# Mutating an antibody Fv against a Paracoccus DUF4258 protein

The binder, an antibody Fv, covers a surface of a DUF4258 domain-containing protein from Paracoccus made of β-strands, a neighboring helix and adjoining loops. Aliphatic side chains lie there alongside several arginines.

Target sequence: MKIVFDQDRPIVDAAEIAALLELDVSGFQDLMHSGKIRSIVERGEGEDEGKVRLTFQSPQWRVRLTCAPDGEVLTVTRAACSFP

Starting Fv: VH: QVQLVQSGAEVKKPGASVKVSCKASGYTSTNHFDHWVRQAPGQGLEWMGTIYVGSGLTNYAQKFQGRVSMTRDTSTSTVYMELSSLRYEDTAVYYCAREGPEKRESRKRAGFEGLAYWGQGTLVTVSS VL: QSVLTQPASVSGSPGQSITISCTGTSSFIGYDNSVSWYQQHPGKAPKLMIYEVSKRPSGVSSRFSGSKSGNTASLTISGLQAEDEADYYCFSLSDDDQWVFGGGTKLTVL

Backbone model:
Amino acid sequence: MKIVFDQDRPIVDAAEIAALLELDVSGFQDLMHSGKIRSIVERGEGEDEGKVRLTFQSPQWRVRLTCAPDGEVLTVTRAACSFP
Amino acid sequence: QVQLVQSGAEVKKPGASVKVSCKASGYTSTNHFDHWVRQAPGQGLEWMGTIYVGSGLTNYAQKFQGRVSMTRDTSTSTVYMELSSLRYEDTAVYYCAREGPEKRESRKRAGFEGLAYWGQGTLVTVSS
Amino acid sequence: QSVLTQPASVSGSPGQSITISCTGTSSFIGYDNSVSWYQQHPGKAPKLMIYEVSKRPSGVSSRFSGSKSGNTASLTISGLQAEDEADYYCFSLSDDDQWVFGGGTKLTVL
């Protein structure tokens, strides 16, 4: 899995993220547009310089991707979300 | 109903590698996380890592980073854990486990964060 | 030693209720709903009893319940029976994406 960056914005495959969140693509897009999925971009510093961490937080799941500087996804985690 | 069947017991020398397999039957979707967990004799459970079967992406316990490799073969519904540079303290039962889907899905894909399915365990003995 | 602290042992008589605690930092139990509990009888694979703090999988007795408050999760077993004698483990994901088992609690039914 590889992430492409358009200026500082990550471009993700909606189908891949939707699958991880256990949503179909249209459901994912609807929740993104209504603000019910939060996305967070974090950039690494020091020893993690150049790495990027993407977090997608839905009512059910938090998915986190860690990416190499070239956009290659190195790890993925998913956790049950404590989302009020 | 998902069943996880692991490969048989192994005896290895220090410095060798071991590769344990875990074959799933019943439910064969790739949208799930598999975990590897070990238990040394008389000890508690120890998490080793996860693999997301859909992409093959992994997340390893820091203790095992550099020594563990987890892979999958979606055509045979099998996941693998390989542990290298074996030591005497790596003697343990190694389990594969799978996060559970909901028994019934109403409006979207079902899944839950809990290791609902466990393999029978694979004893790996490291001795000279 | 685990960063998730459980008592080493607890005991109770048949019919009593007991509670097993699992205490972490805010990086664990208080961070997310990723708490699950496992029962293990000698020589057997663990069995999922509670997931996502308080949910029971199909086939698990309603005598088992889970909760959390702050950085402590609790497994409560009511109406203790002899077959409840086992080891119990909590399991949680940290905010740095590391899963950790608690050290385990041996339950003795007297």

Every structure and outcome here comes from computation, not from an assay. Each round mutates the reference, the best design so far, and is compared with it. Numbering is sequential along each chain rather than by an antibody scheme. Binder residues are marked heavy or light; all others are the target's.

## Round 1

Heavy F33L + T58R + K108F ranks far lower than the starting design. In the reference, heavy F33 of CDR-H1 rests against target L20, V76 and R78, while heavy T58 and K108 make little or no contact. Leucine may underfill the ring's space, but the variant cannot be placed reliably, so the cause is uncertain.

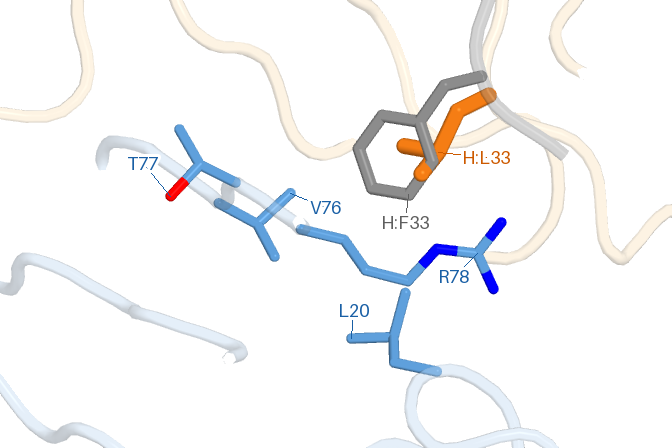
Heavy F33L near target L20, V76, T77 and R78, with the old side chain gray, the new one orange and target residues blue. Only one of the repeated predictions is pictured each time, with dashes for its possible hydrogen bonds; some don't hold up in repeat predictions, and the text doesn't count them.

## Round 2

Heavy F33E + Y52V + L57G + light S34M is a large predicted loss, with no dependable binding mode. The three heavy residues originally cover target M1, L20, V73 and V76. Adding a charge and shrinking two side chains plausibly spoils this hydrophobic fit. Light S34 only grazes the target.

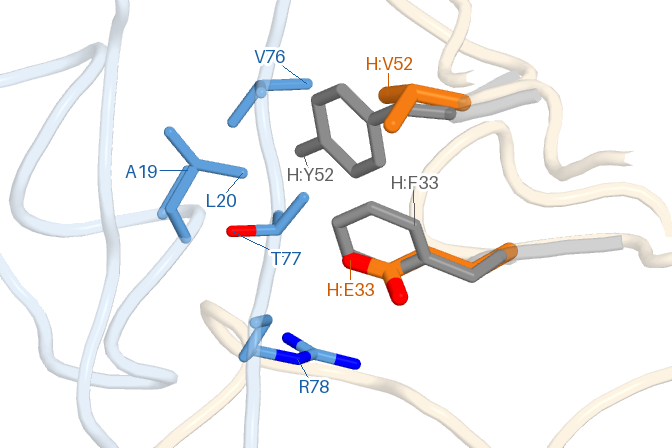
Heavy F33E + Y52V, overlaid on the earlier pose, near target L20, V76 and R78.

## Round 3

Heavy Y52W + light S34G + L93G + S94M is computed to be strongly unfavorable, and its placement is unresolved. Tryptophan may crowd target L20, where heavy Y52 sits, while glycine removes the light L93 side chain that meets target A79.

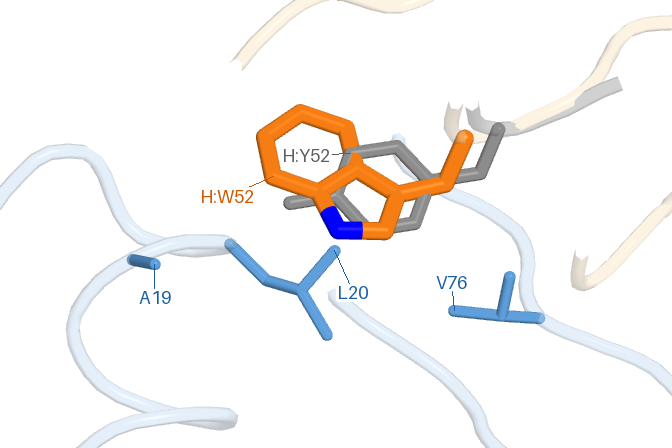
Heavy Y52W beside target A19, L20 and V76.

## Round 4

Heavy Y52F + A110Q + G111Q + E113N ranks higher and becomes the reference. Heavy F52 keeps the contact with target L20 without a hydroxyl. In CDR-H3, heavy Q110 gains a backbone hydrogen bond to target E22, and heavy Q111 adds packing on E22 but no longer bonds to Q60.

Heavy N113 hydrogen-bonds to the backbone of both target R78 and A80, where glutamate reached only A80. An amide both donates and accepts hydrogen bonds, which may suit this stretch of strand. The four mutations share the gain, which comes despite losing the salt bridge from heavy E99 to target R78.

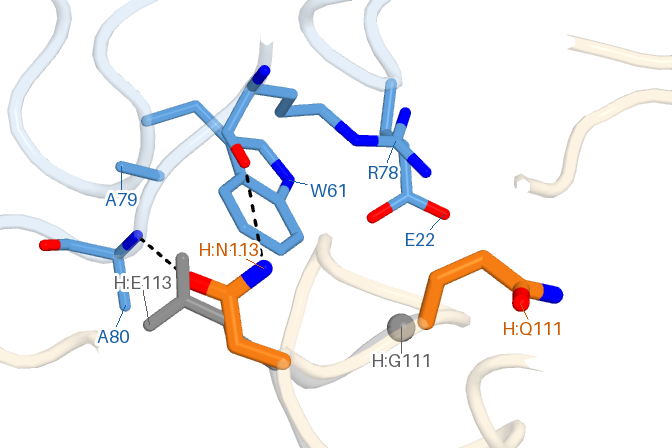
Heavy E113N + G111Q with target E22, W61, R78, A79 and A80.

## Round 5

Heavy H32Y + F33A + light N33G is predicted to be highly damaging. Heavy A33 loses the ring's contacts with target L20, V76 and R78, heavy Y32 makes no lasting contact, and light G33 gives up a main-chain hydrogen bond with target A80. The binder shifts, and the bonds from light D32 to target R62 and light D95 to target R64 disappear, suggesting that local losses can unseat distant contacts.

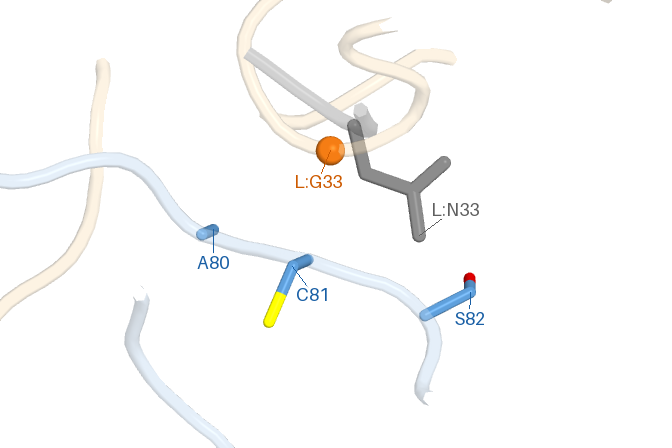
Light N33G near target A80, C81 and S82.

## Round 6

Heavy N31D + F33Y + Q111I + light Y31R falls far below the reference and yields no trustworthy complex. Aspartate lacks the donor group with which heavy N31 can bond to the target A19 backbone, and heavy Y33 brings a hydroxyl to a largely nonpolar site. Light R31 could be repelled by target R62 and R64, both partners of the tyrosine.

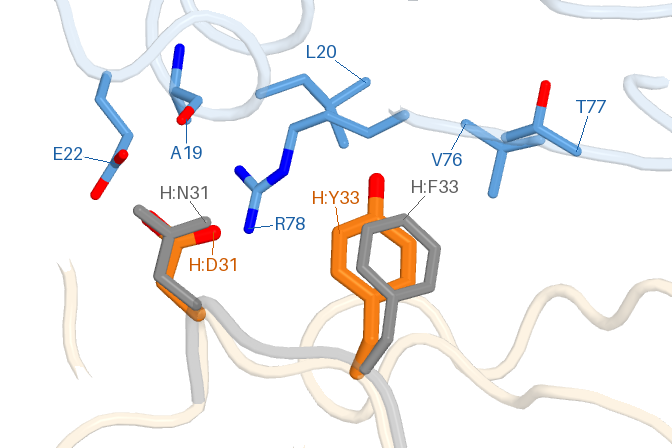
Heavy F33Y + N31D, overlaid on the earlier pose, near target A19, L20, V76 and R78.

## Round 7

For heavy L57A + N113Y + light L93V, the predicted loss is large and the pose uncertain. Alanine probably cannot span target M1, V73 and V76 as heavy L57 does. Tyrosine removes the heavy N113 amide from the target backbone, and valine shortens light L93, which lies against target T77 in this reference.

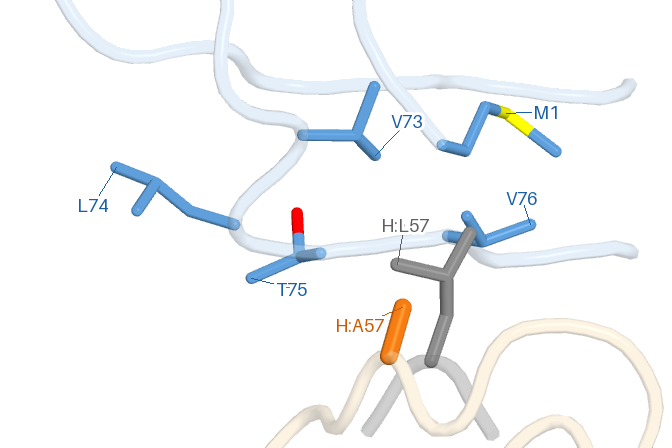
Heavy L57A near target M1, V73 and V76.

## Round 8

Heavy R109Y + light Y31Q + E52V ranks lower. Heavy position 109 moves from target Q60 and W61 to E22, and heavy Q110 and Q111 lose their bonds to E22. Light Q31 bonds to target R62 through the backbone but lacks the tyrosine's hydrogen bond to R64. Light V52 still meets target A80. The new contacts apparently do not repay those lost.

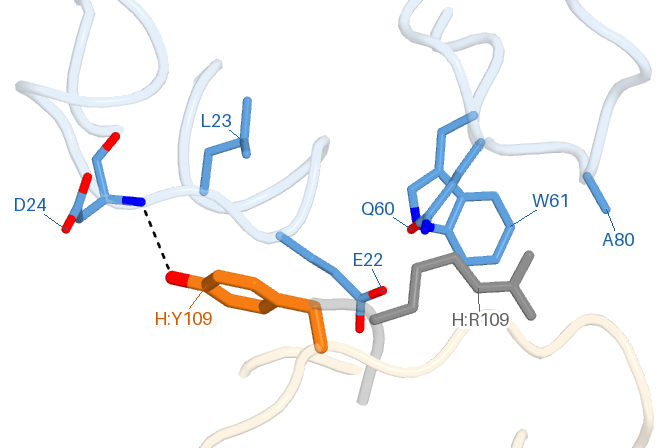
Heavy R109Y with target E22, Q60 and W61.

## Round 9

Heavy Q111G + N113G + light D32G is computed to be unfavorable. Heavy G111 retains the backbone bond to target E22, which needs no side chain. Heavy G113, however, loses both bonds to the target backbone, and light G32 loses the salt bridge with target R62. The bridge from heavy E99 to target R78 returns, without rescuing the variant.

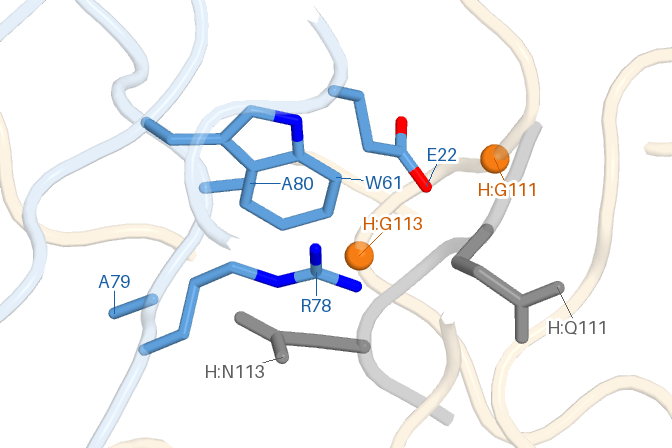
Heavy N113G + Q111G with target E22, W61, R78 and A80.

## Round 10

A predicted loss follows heavy K108L + R109E + light L93I. Neither new heavy residue holds a contact, so the packing on target Q60 and W61 goes, as does the bond from heavy Q110 to target E22. Light I93 only brushes target T77, perhaps because its branching fits less well than leucine's.

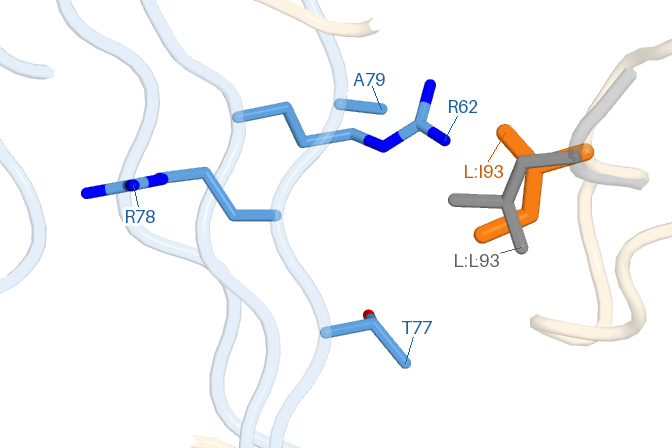
Light L93I near target R62, T77 and A79.

## Round 11

Heavy T58N + N59S + light L93E ranks much lower, with no reliable placement. Serine may be too short to reach target T75 as heavy N59 does, and glutamate puts a charge where light L93 packs against target T77. Heavy T58 has only marginal contacts to lose.

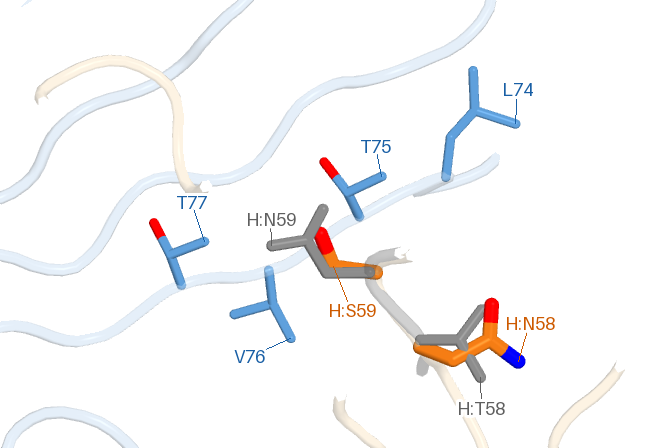
Heavy T58N + N59S, overlaid on the earlier pose, along target L74, T75, V76 and T77.

## Round 12

Heavy N113I + light E52M + D95W + D97S is predicted to be severely damaging, and no clear pose emerges. Isoleucine's side chain cannot hydrogen-bond to the target backbone, and serine cannot replace the salt bridge from light D97 to target R64. Removing three light-chain acids probably also worsens the charge match with this arginine-rich face.

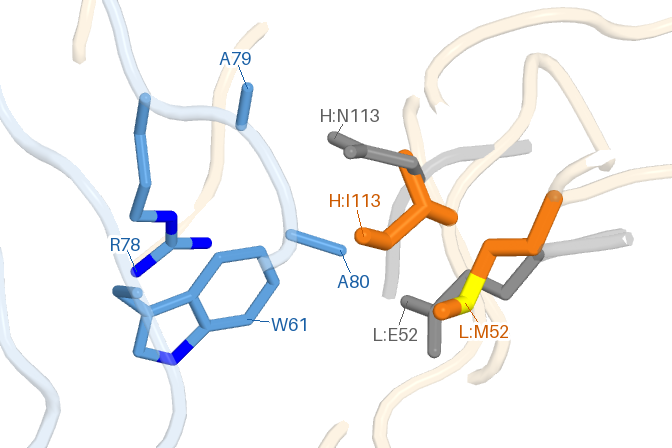
Heavy N113I + light E52M near target W61, R78, A79 and A80.

## Round 13

Heavy S55L + P101E + S106G is a predicted gain and is carried forward as the reference. Heavy S55 of CDR-H2 has no stable contact, whereas leucine reaches target E16 and L20, extending the hydrophobic cover along the helix. Heavy positions 101 and 106 stay off the target but may reshape CDR-H3, so leucine cannot take sole credit.

Heavy E99 regains its bridge with target R78, and heavy Q111 bonds to target Q60 and R78. The contacts of heavy N31 with target A19 and heavy R109 with target Q60 and W61 lapse.

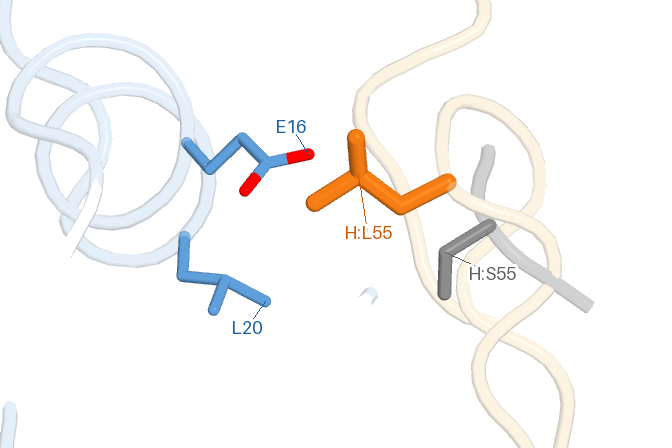
Heavy S55L beside target E16 and L20.

## Round 14

Heavy L57G + light N33Y + L93S is computed to be very unfavorable. Glycine gives up the packing of heavy L57 on target M1, L20, V73 and V76. Light Y33 trades the main-chain bond with target A80 for contact with S82, and light S93 leaves target T77. Nearby heavy residues find new strand contacts, which seem to be poor compensation.

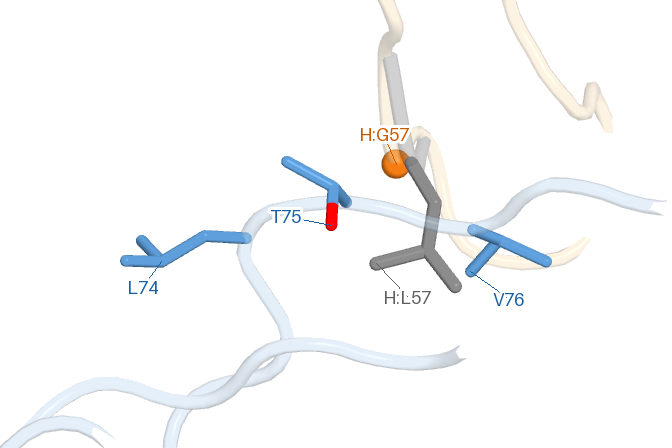
Heavy L57G near target L74, T75 and V76, with the old binder overlaid on the new pose.

## Round 15

Heavy L57E + F112I + light L93Y ranks far lower. Heavy E57 still meets target M1, V73 and V76 and bonds to the M1 backbone, but burying a charge there is likely costly. Light Y93 adds a hydrogen bond to target T77, yet light D95 and D97 lose their bonds to target R64. Heavy position 112 stays peripheral.

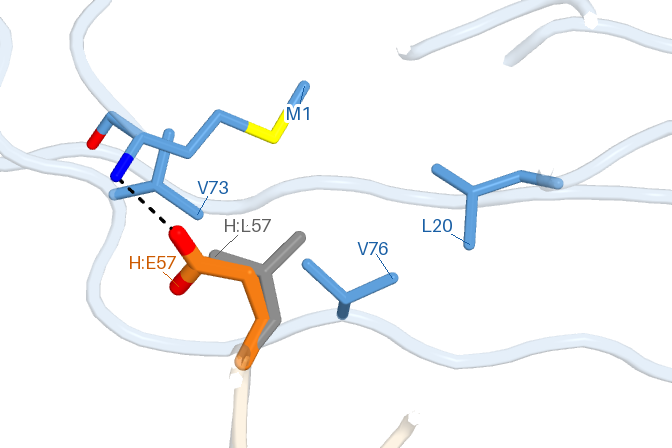
Heavy L57E among target M1, L20, V73 and V76.

## Round 16

Heavy Q110T + F112D + light D32L is a predicted loss. Both heavy positions only skim the target, before and after. Light L32 keeps the packing on target R62 and A79 but cannot form the salt bridge. Light D97 picks up a bridge to R62, while light Y31 loses its bond to target R64, suggesting a less favorable polar network.

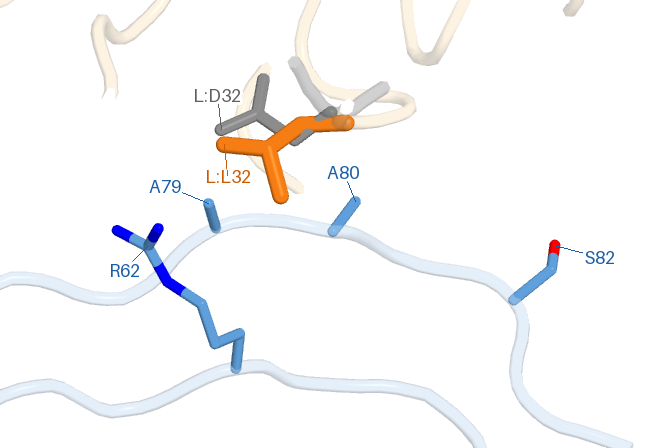
Light D32L near target R62, A79, A80 and S82.

## What the predictions favor

The best design is that of round 13, with heavy Y52F + S55L + P101E + S106G + A110Q + G111Q + E113N and an unchanged light chain. It ranks far above the start, with a confidently modelled interface.

Final Fv: VH: QVQLVQSGAEVKKPGASVKVSCKASGYTSTNHFDHWVRQAPGQGLEWMGTIFVGLGLTNYAQKFQGRVSMTRDTSTSTVYMELSSLRYEDTAVYYCAREGEEKREGRKRQQFNGLAYWGQGTLVTVSS VL: QSVLTQPASVSGSPGQSITISCTGTSSFIGYDNSVSWYQQHPGKAPKLMIYEVSKRPSGVSSRFSGSKSGNTASLTISGLQAEDEADYYCFSLSDDDQWVFGGGTKLTVL

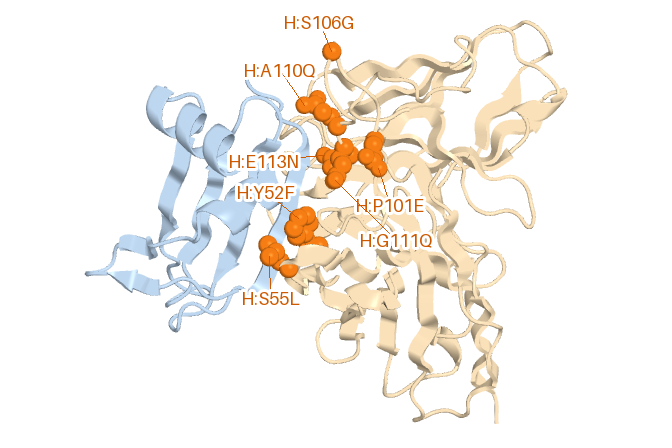
The final complex, with the target pale blue, the binder pale orange and side chains that differ from the start as orange spheres.

No mutation is tested alone, so these preferences are inferred. Over target M1, L20, V73 and V76, the predictions favor substantial nonpolar side chains: phenylalanine at heavy 33 and 52, and leucine at heavy 55 and 57. In CDR-H3, they favor amides, with heavy Q111 at target E22, Q60 and R78, and heavy N113 on the backbone of target R78 and A80.

The target's arginines are best met by acids: light D32 at R62, light D97 at R64 and heavy E99 at R78. Light Y31 also engages target R62 and R64, light N33 holds target A80, and light L93 packs on target T77.

The predictions argue against shrinking or charging the hydrophobic contacts, replacing the heavy N113 amide with glycine or a bulky residue, and removing the light-chain acids. Every variant that alters heavy F33, heavy L57 or light L93 ranks lower, even when it forms a new hydrogen bond.